# Design review: a minibinder against an Alcanivoracaceae cytochrome c

The starting design was a helical, 74-residue minibinder that could not be placed reliably on its target, a cytochrome c from Alcanivoracaceae (possibly one domain of it).

Target sequence: MKKVSLLIPVLAAGLLSACGKGPNEAAEYRESVFKATAWHFGTLGAMAKGEQPFDQAVFEEKAGIVADLSRLPWEGFTDAGSADGSHAKPAIWENRADFEGKAQDFQDAAAELAEMAGGADQQALFAQVGKVGETCRACHTEYRER

Starting design: SAKEQALAFLEAEFQKVQKVINNTDDPDKIDAAADKFFADAPEAMERFAGDDPEVAQAITKFLFDKLFDYIFNN

Co-folded model of the target and the binder:
């Protein structure tokens, strides 16, 4: 008769000698905010693409959440050391004014979307979702590691 | 149809970005190719959509699919 071997996987050893003091908390913070933003913006994008039916209440809620989240990641861009082990390019700290301008463009576009969400027609809302997405791409093109 | 023509145009334009990625590891060249695609791609709306909301929706879907892949999935 065949014995059932239950191999419990040994907890993966995160016991490698870390170079440095452990996780980069500032980078973890901003990446977590961006992931939350992507989650909620993804719902707006699905409506704009026709992959999900338009729902006025859901659109307003998600637009508001994206606008709120759009203000949060920037305090996680502390110093050039926080780029280590993350997707952030060092160019952020070499071109800080341009980076902050693009961050502001995103915040402005997201705030406009949230302001429009209660009253504009769907075509205008979807155009503004596109504008928000383009501000994300413009920053990522210059400042995000592939 | 106009929808088929729009999507073929957009696919051909996006394949230019893919060829750059396949031909170099230089991030500045890759970023420049992607910038050009997203700057030029809304022109498809003017060329192909006219007043047809179905064509406009197809163009919008294509652009958002590529944009989201670029932003969130590399």
């Amino acid at each position: 008769m065949k014995k059932v071997s239950l191999l419990i996987p040994v907890l993966a050893a995160g016991l490698l000698s870390a170079c440095g003091k452990g996780p980069n908390e500032a980078a973890e913070y901003r990446e977590s905010v961006f992931k939350a933003t992507a989650w909620h913006f993804g719902t707006l994008g699905a409506m704009a693409k026709g992959e999900q039916p338009f729902d006025q209440a859901v659109f307003e809620e998600k637009a508001g959440i994206v606008a709120d989240l759009s203000r949060l990641p920037w305090e996680g861009f502390t110093d050039a050391g926080s780029a280590d082990g993350s997707h952030a390019k060092p160019a952020i700290w070499e071109n800080r004014a341009d980076f902050e301008g693009k961050a502001q463009d995103f915040q402005d576009a997201a705030a406009e979307l949230a302001e429009m969400a209660g009253g504009a027609d769907q075509q205008a809302l979807f155009a503004q979702v596109g504008k928000v997405g383009e501000t994300c791409r413009a920053c990522h093109t210059e400042y995000r590691e592939r | 149809s106009a929808k088929e023509q729009a999507l073929a145009f957009l696919e051909a334009e996006f394949q230019k970005v893919q060829k750059v990625i396949n031909n170099t590891d230089d991030p500045d060249k890759i970023d420049a190719a992607a910038d050009k695609f997203f700057a030029d791609a809304p022109e498809a709306m003017e060329r192909f959509a006219g007043d047809d909301p179905e064509v406009a929706q197809a163009i919008t879907k294509f652009l958002f699919d590529k944009l989201f892949d670029y932003i969130f999935n590399n």

All structures and effects on binding were computed, not measured, with each verdict reflecting how a structure prediction model rated the interface. Each variant was made from the running best binder and compared with it.

## 1. p.Asn74Ile

The mutation p.Asn74Ile left predicted binding about the same. The binder had no settled position with either residue at its C-terminus, and the starting design remained the running best.

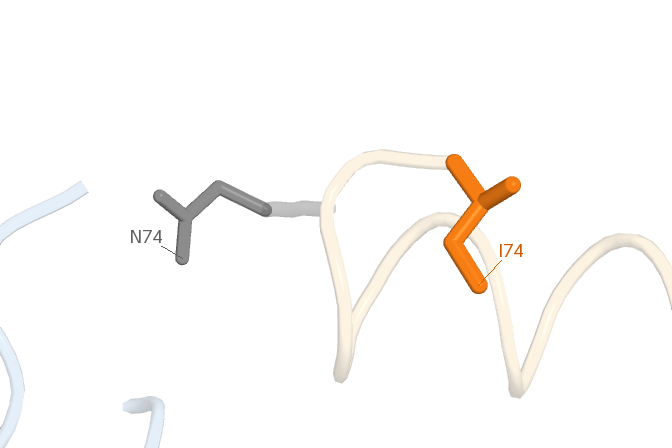
In p.Asn74Ile, with the old binder overlaid on the new pose, the old side chain is gray and the new one orange, while target residues, blue elsewhere, are too distant to appear. Throughout, dashed lines are the polar contacts of just the one model drawn; only those that persist from model to model count as bonds in the text.

## 2. p.Ala56Gln

With p.Ala56Gln, the design was predicted to bind better and became the running best. It now adopted a defined pose, with Gln56 in its third helix resting against target Gln123. The longer, polar side chain probably reached a partner that alanine could not.

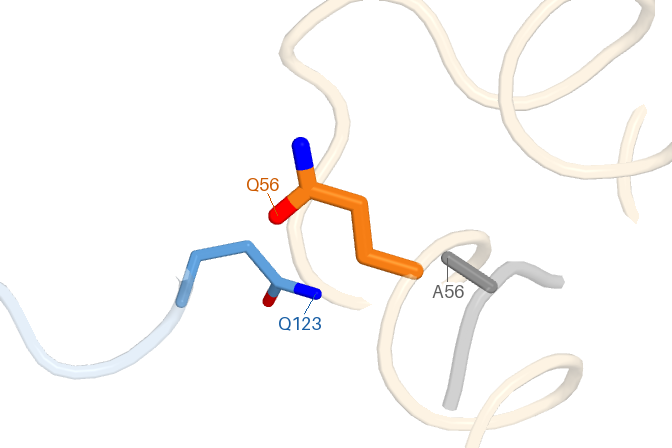
The mutation p.Ala56Gln beside target Gln123.

## 3. p.Phe64Ser

The p.Phe64Ser variant was far inferior by the score and was dropped. In binder helix 3, Phe64 had lain against target Ala48, Lys49, Val129 and Gly130; with serine, the placement became uncertain. This largely nonpolar patch appeared to need a hydrophobic partner.

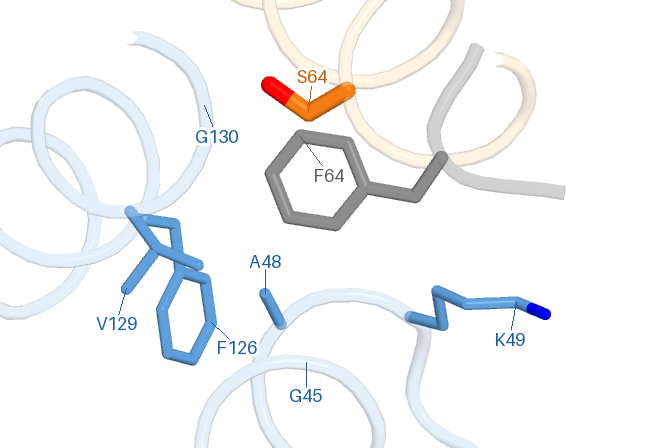
The mutation p.Phe64Ser among target Gly45, Ala48, Lys49, Phe126, Val129 and Gly130.

## 4. p.Gln56Leu

The mutation p.Gln56Leu was expected to hurt greatly, so Gln56 stayed. Glutamine had contacted target Gln123, whereas leucine, like alanine, gave no dependable pose. That suggested the polar amide mattered beyond its bulk.

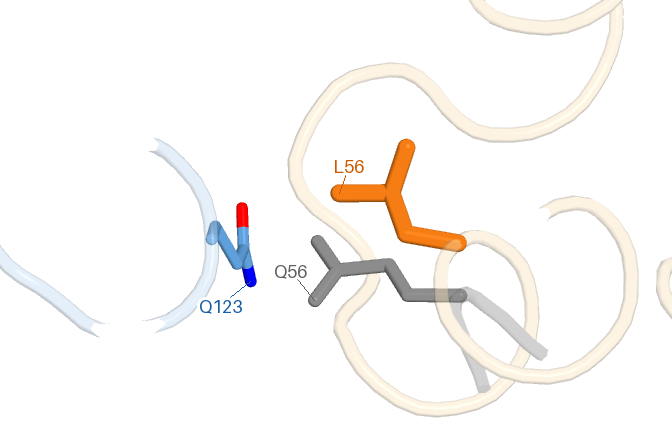
The mutation p.Gln56Leu with target Gln123.

## 5. p.Thr60Ser

The design carrying p.Thr60Ser was predicted to bind worse and was set aside. In helix 3, threonine's packing against target Ala48 gave way to a serine hydrogen bond with that residue's backbone. Contacts appeared elsewhere, including a salt bridge from binder Asp31 to target Arg137, but binder Asp28 also approached the similarly charged target Glu142. That repulsion or the missing methyl group may have outweighed the gains.

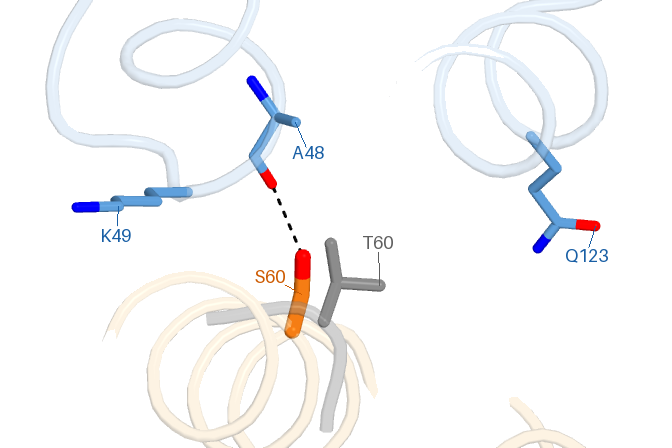
The mutation p.Thr60Ser near target Ala48, Lys49 and Gln123.

## 6. p.Phe72Met

By the score, p.Phe72Met was inferior, and it was not kept. Phe72, late in binder helix 3, had touched target Ala38, and the methionine variant could not be positioned with confidence. Whether that contact was the cause remained unclear.

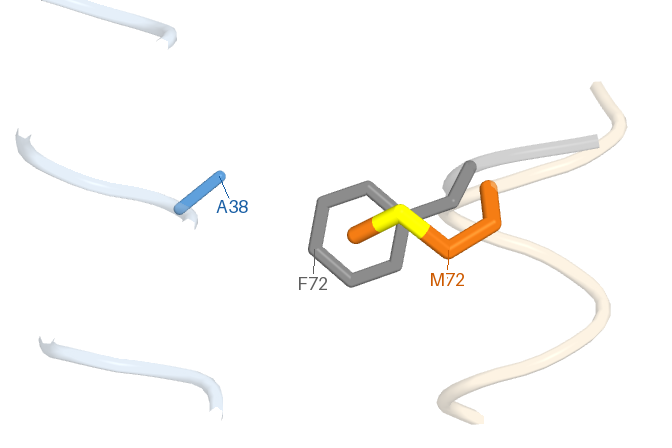
The mutation p.Phe72Met with target Ala38.

## 7. p.Ala34Trp

The p.Ala34Trp variant was predicted to bind far better and became the running best. In helix 2, alanine had only grazed target Arg137, while tryptophan packed against it, plausibly because a broad aromatic ring suits arginine's long chain and flat, charged tip. Binder Pro27 also gained contact with target Thr141 and Glu142, while binder Asp31 and Phe38 lost their packing on target Thr141 and Arg137, respectively.

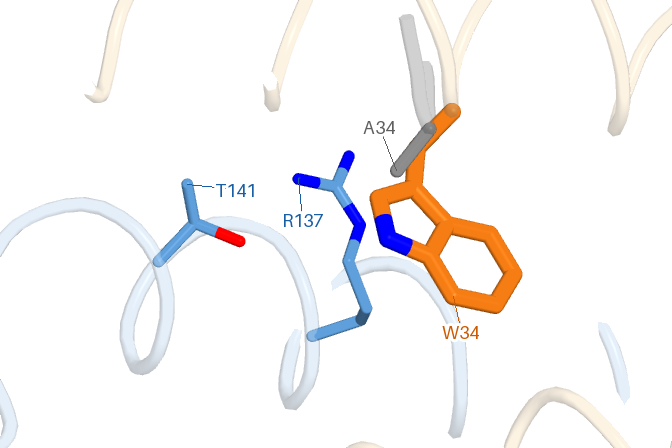
The mutation p.Ala34Trp with target Arg137 and Thr141, the old binder overlaid on the new pose.

## 8. p.Ile30Tyr

The mutation p.Ile30Tyr was roughly neutral by the score and was not adopted. This helix 2 position switched from target Thr141 to Arg146, and the contact shifts at binder Pro27, Asp31 and Phe38 reversed. Gains and losses may have cancelled.

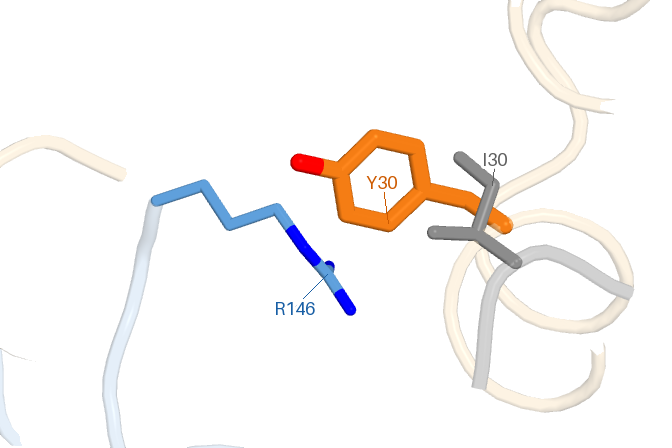
The mutation p.Ile30Tyr with target Arg146, the old binder superimposed on the new pose.

## 9. p.Asp35Leu + p.Gln56His

Together, p.Asp35Leu + p.Gln56His were expected to hurt badly, and both were discarded. In binder helix 2, Asp35 had formed a salt bridge with target Arg137, whereas Leu35 leaned on target Thr141. Binder His56 only brushed target Gln123, to which glutamine had hydrogen-bonded. Either loss could have been responsible.

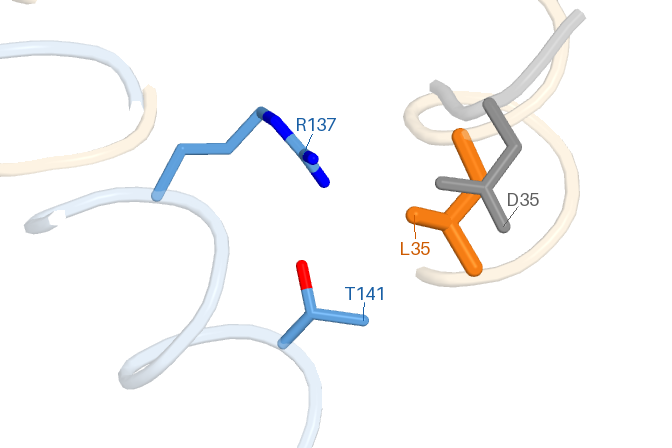
The mutation p.Asp35Leu with target Arg137 and Thr141, the old binder overlaid on the new pose.

## 10. p.Asp31Asn

The p.Asp31Asn variant was superior by the score and was carried forward. In helix 2, aspartate's salt bridge to target Arg137 was replaced by hydrogen bonds to target Arg137, Thr141 and the Ala138 backbone, plus packing against Ala138 and Thr141. An amide both donates and accepts hydrogen bonds, which probably compensated for the lost charge and for some packing lost elsewhere.

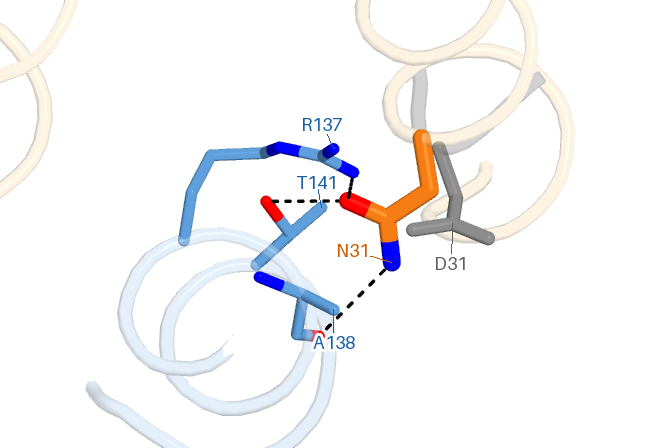
The mutation p.Asp31Asn among target Arg137, Ala138 and Thr141.

## 11. p.Asp35His

With p.Asp35His, the design was predicted to bind worse, so Asp35 remained. Histidine scarcely reached target Arg137, and binder Asn31 lost its hydrogen bonds to target Ala138 and Thr141. Aspartate's salt bridge seemed worth its proximity to the negative target Glu134.

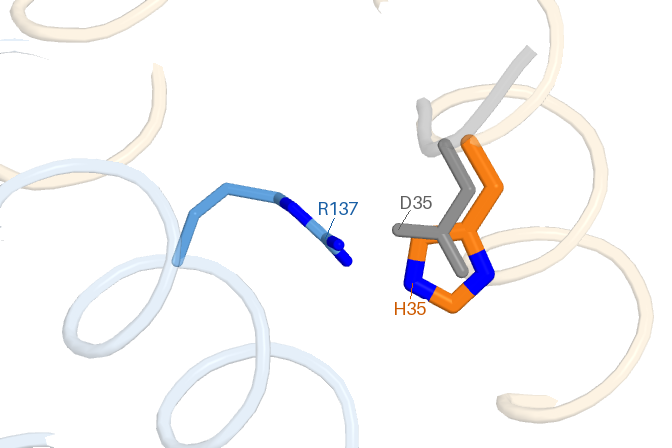
The mutation p.Asp35His beside target Arg137.

## 12. p.Asp28Asn

The mutation p.Asp28Asn was expected to make little difference, and the running best stood. It removed a helix 2 negative charge near target Glu142, but asparagine found no lasting partner. Any repulsion there was probably minor.

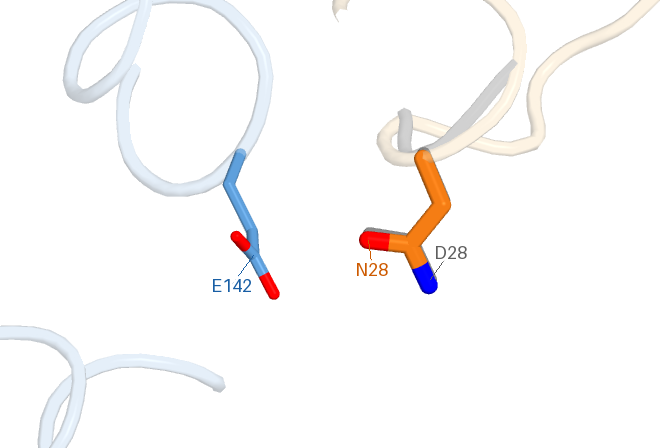
The mutation p.Asp28Asn with target Glu142.

## 13. p.Gln57Met

The p.Gln57Met variant was about level by the score and was not retained. In helix 3, hydrogen bonds to the backbone of target Ala48 and Lys49 were exchanged for packing against target Lys49 and Gly50, apparently an even trade.

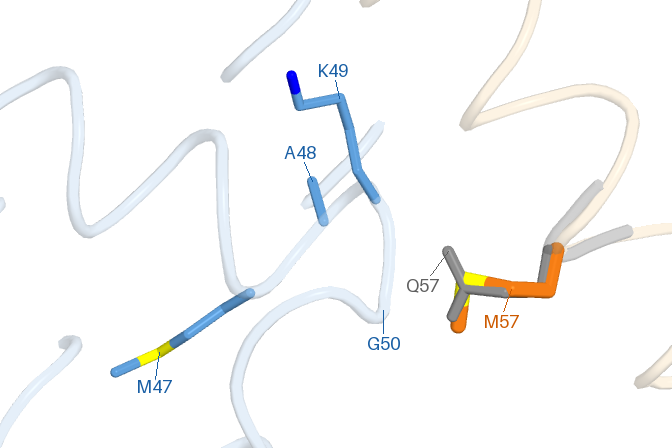
The mutation p.Gln57Met near target Met47, Ala48, Lys49 and Gly50.

## 14. p.Lys61Asn

The mutation p.Lys61Asn was expected to hurt and was left out. This helix 3 position still touched target Lys49 but lost its salt bridge to target Glu51, and binder Thr60 slipped off target Ala48. Lysine's charge and reach likely both contributed.

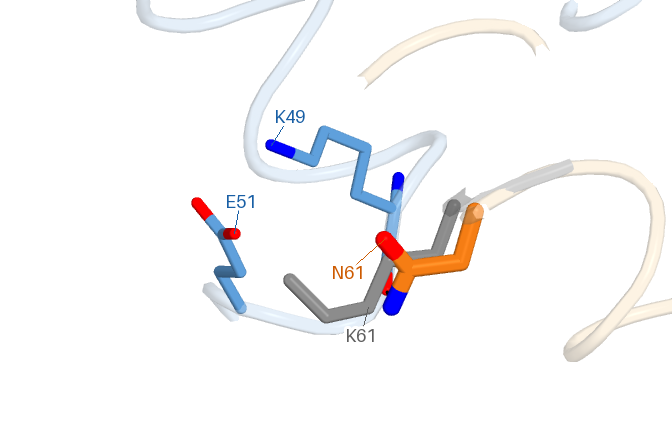
The mutation p.Lys61Asn with target Lys49 and Glu51.

## 15. p.Phe64Leu + p.Ile71Arg

The p.Phe64Leu + p.Ile71Arg variant was predicted to bind far worse and was rejected. Binder Leu64 kept phenylalanine's contacts except target Gly130. Further along helix 3, Ile71 had nestled against target Gly133, Cys136 and Arg137, its backbone hydrogen-bonded to target His140; arginine merely rested on His140. This variant alone could not separate the two effects.

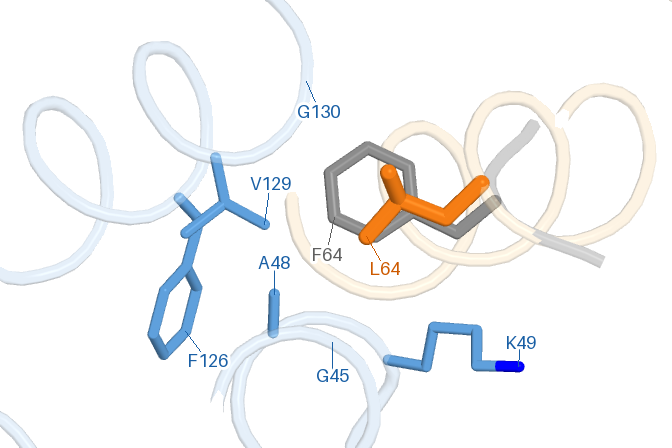
The p.Phe64Leu mutation of the pair, among target Gly45, Ala48, Lys49, Phe126, Val129 and Gly130.

## 16. p.Phe64Leu

Alone, p.Phe64Leu was superior by the score and became the running best. Leucine held target Ala48 and Lys49 but gave up Val129 and Gly130, while binder Leu67 newly met target Glu134. A smaller side chain that remained hydrophobic may have let the helix settle better. The result implicated p.Ile71Arg in the previous decline, perhaps because it brought a long, positive side chain near target Arg137.

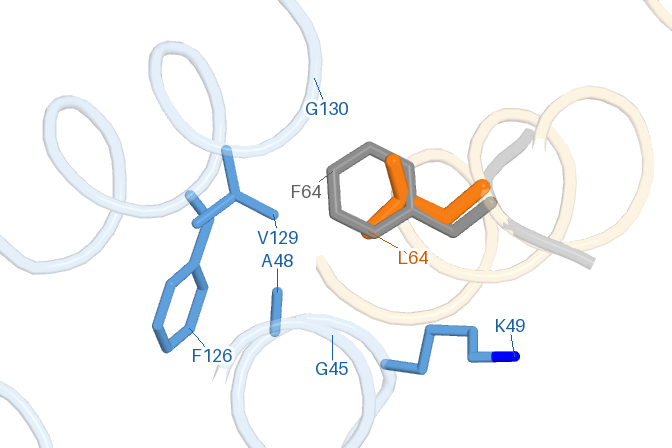
The mutation p.Phe64Leu alone, among target Gly45, Ala48, Lys49, Phe126, Val129 and Gly130.

## 17. p.Leu63Tyr + p.Phe72Lys

The pair p.Leu63Tyr + p.Phe72Lys was expected to help, and both helix 3 mutations were kept. Binder position 63 had no persistent target contact before or after, and Lys72 gave up phenylalanine's contact with target Ala38. The contacts did not explain the gain, and neither mutation could be credited alone.

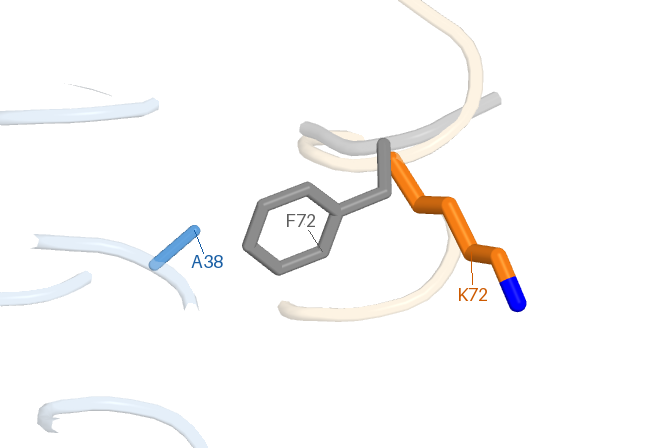
The mutation p.Phe72Lys with target Ala38.

## The best design and what the target favors

The overall best was variant 17, carrying p.Asp31Asn + p.Ala34Trp + p.Ala56Gln + p.Leu63Tyr + p.Phe64Leu + p.Phe72Lys. It had a confidently modelled interface and was predicted to bind far better than the start.

Final design: SAKEQALAFLEAEFQKVQKVINNTDDPDKINAAWDKFFADAPEAMERFAGDDPEVQQAITKFYLDKLFDYIKNN

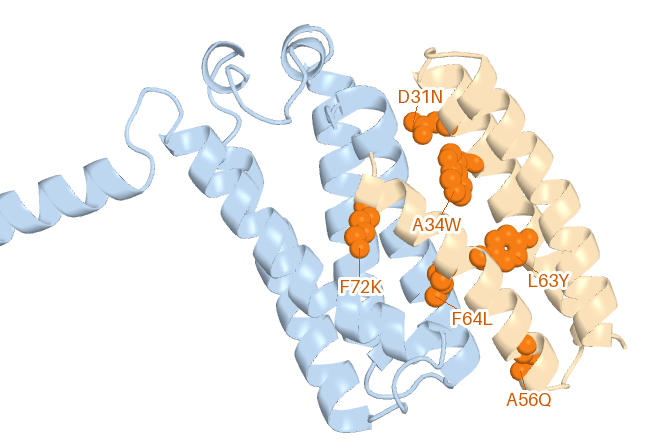
The final complex, with the target pale blue, the binder pale orange and side chains that differ from the start as orange spheres.

The predictions favored a binder that engaged the target with two helices. On binder helix 2, they favored surrounding target Arg137 with an amide at 31, a large aromatic at 34 and an acid at 35.

On binder helix 3, they favored glutamine at 56 facing target Gln123, threonine over serine at 60, and lysine at 61 for target Glu51. Hydrophobic residues suited the positions further along: leucine at 64 against target Ala48 and Lys49, and isoleucine at 71 against target Gly133, Cys136 and Arg137. Binder Leu67, Phe68 and Tyr70 also lined the interface but went untested, while binder positions 28, 30, 57 and 74 tolerated the substitutions tried.

In the binder, the predictions argued against methionine at 72, against losing the salt bridges at 35 and 61, and most strongly against leucine at 56, serine at 64 and, by inference, arginine at 71.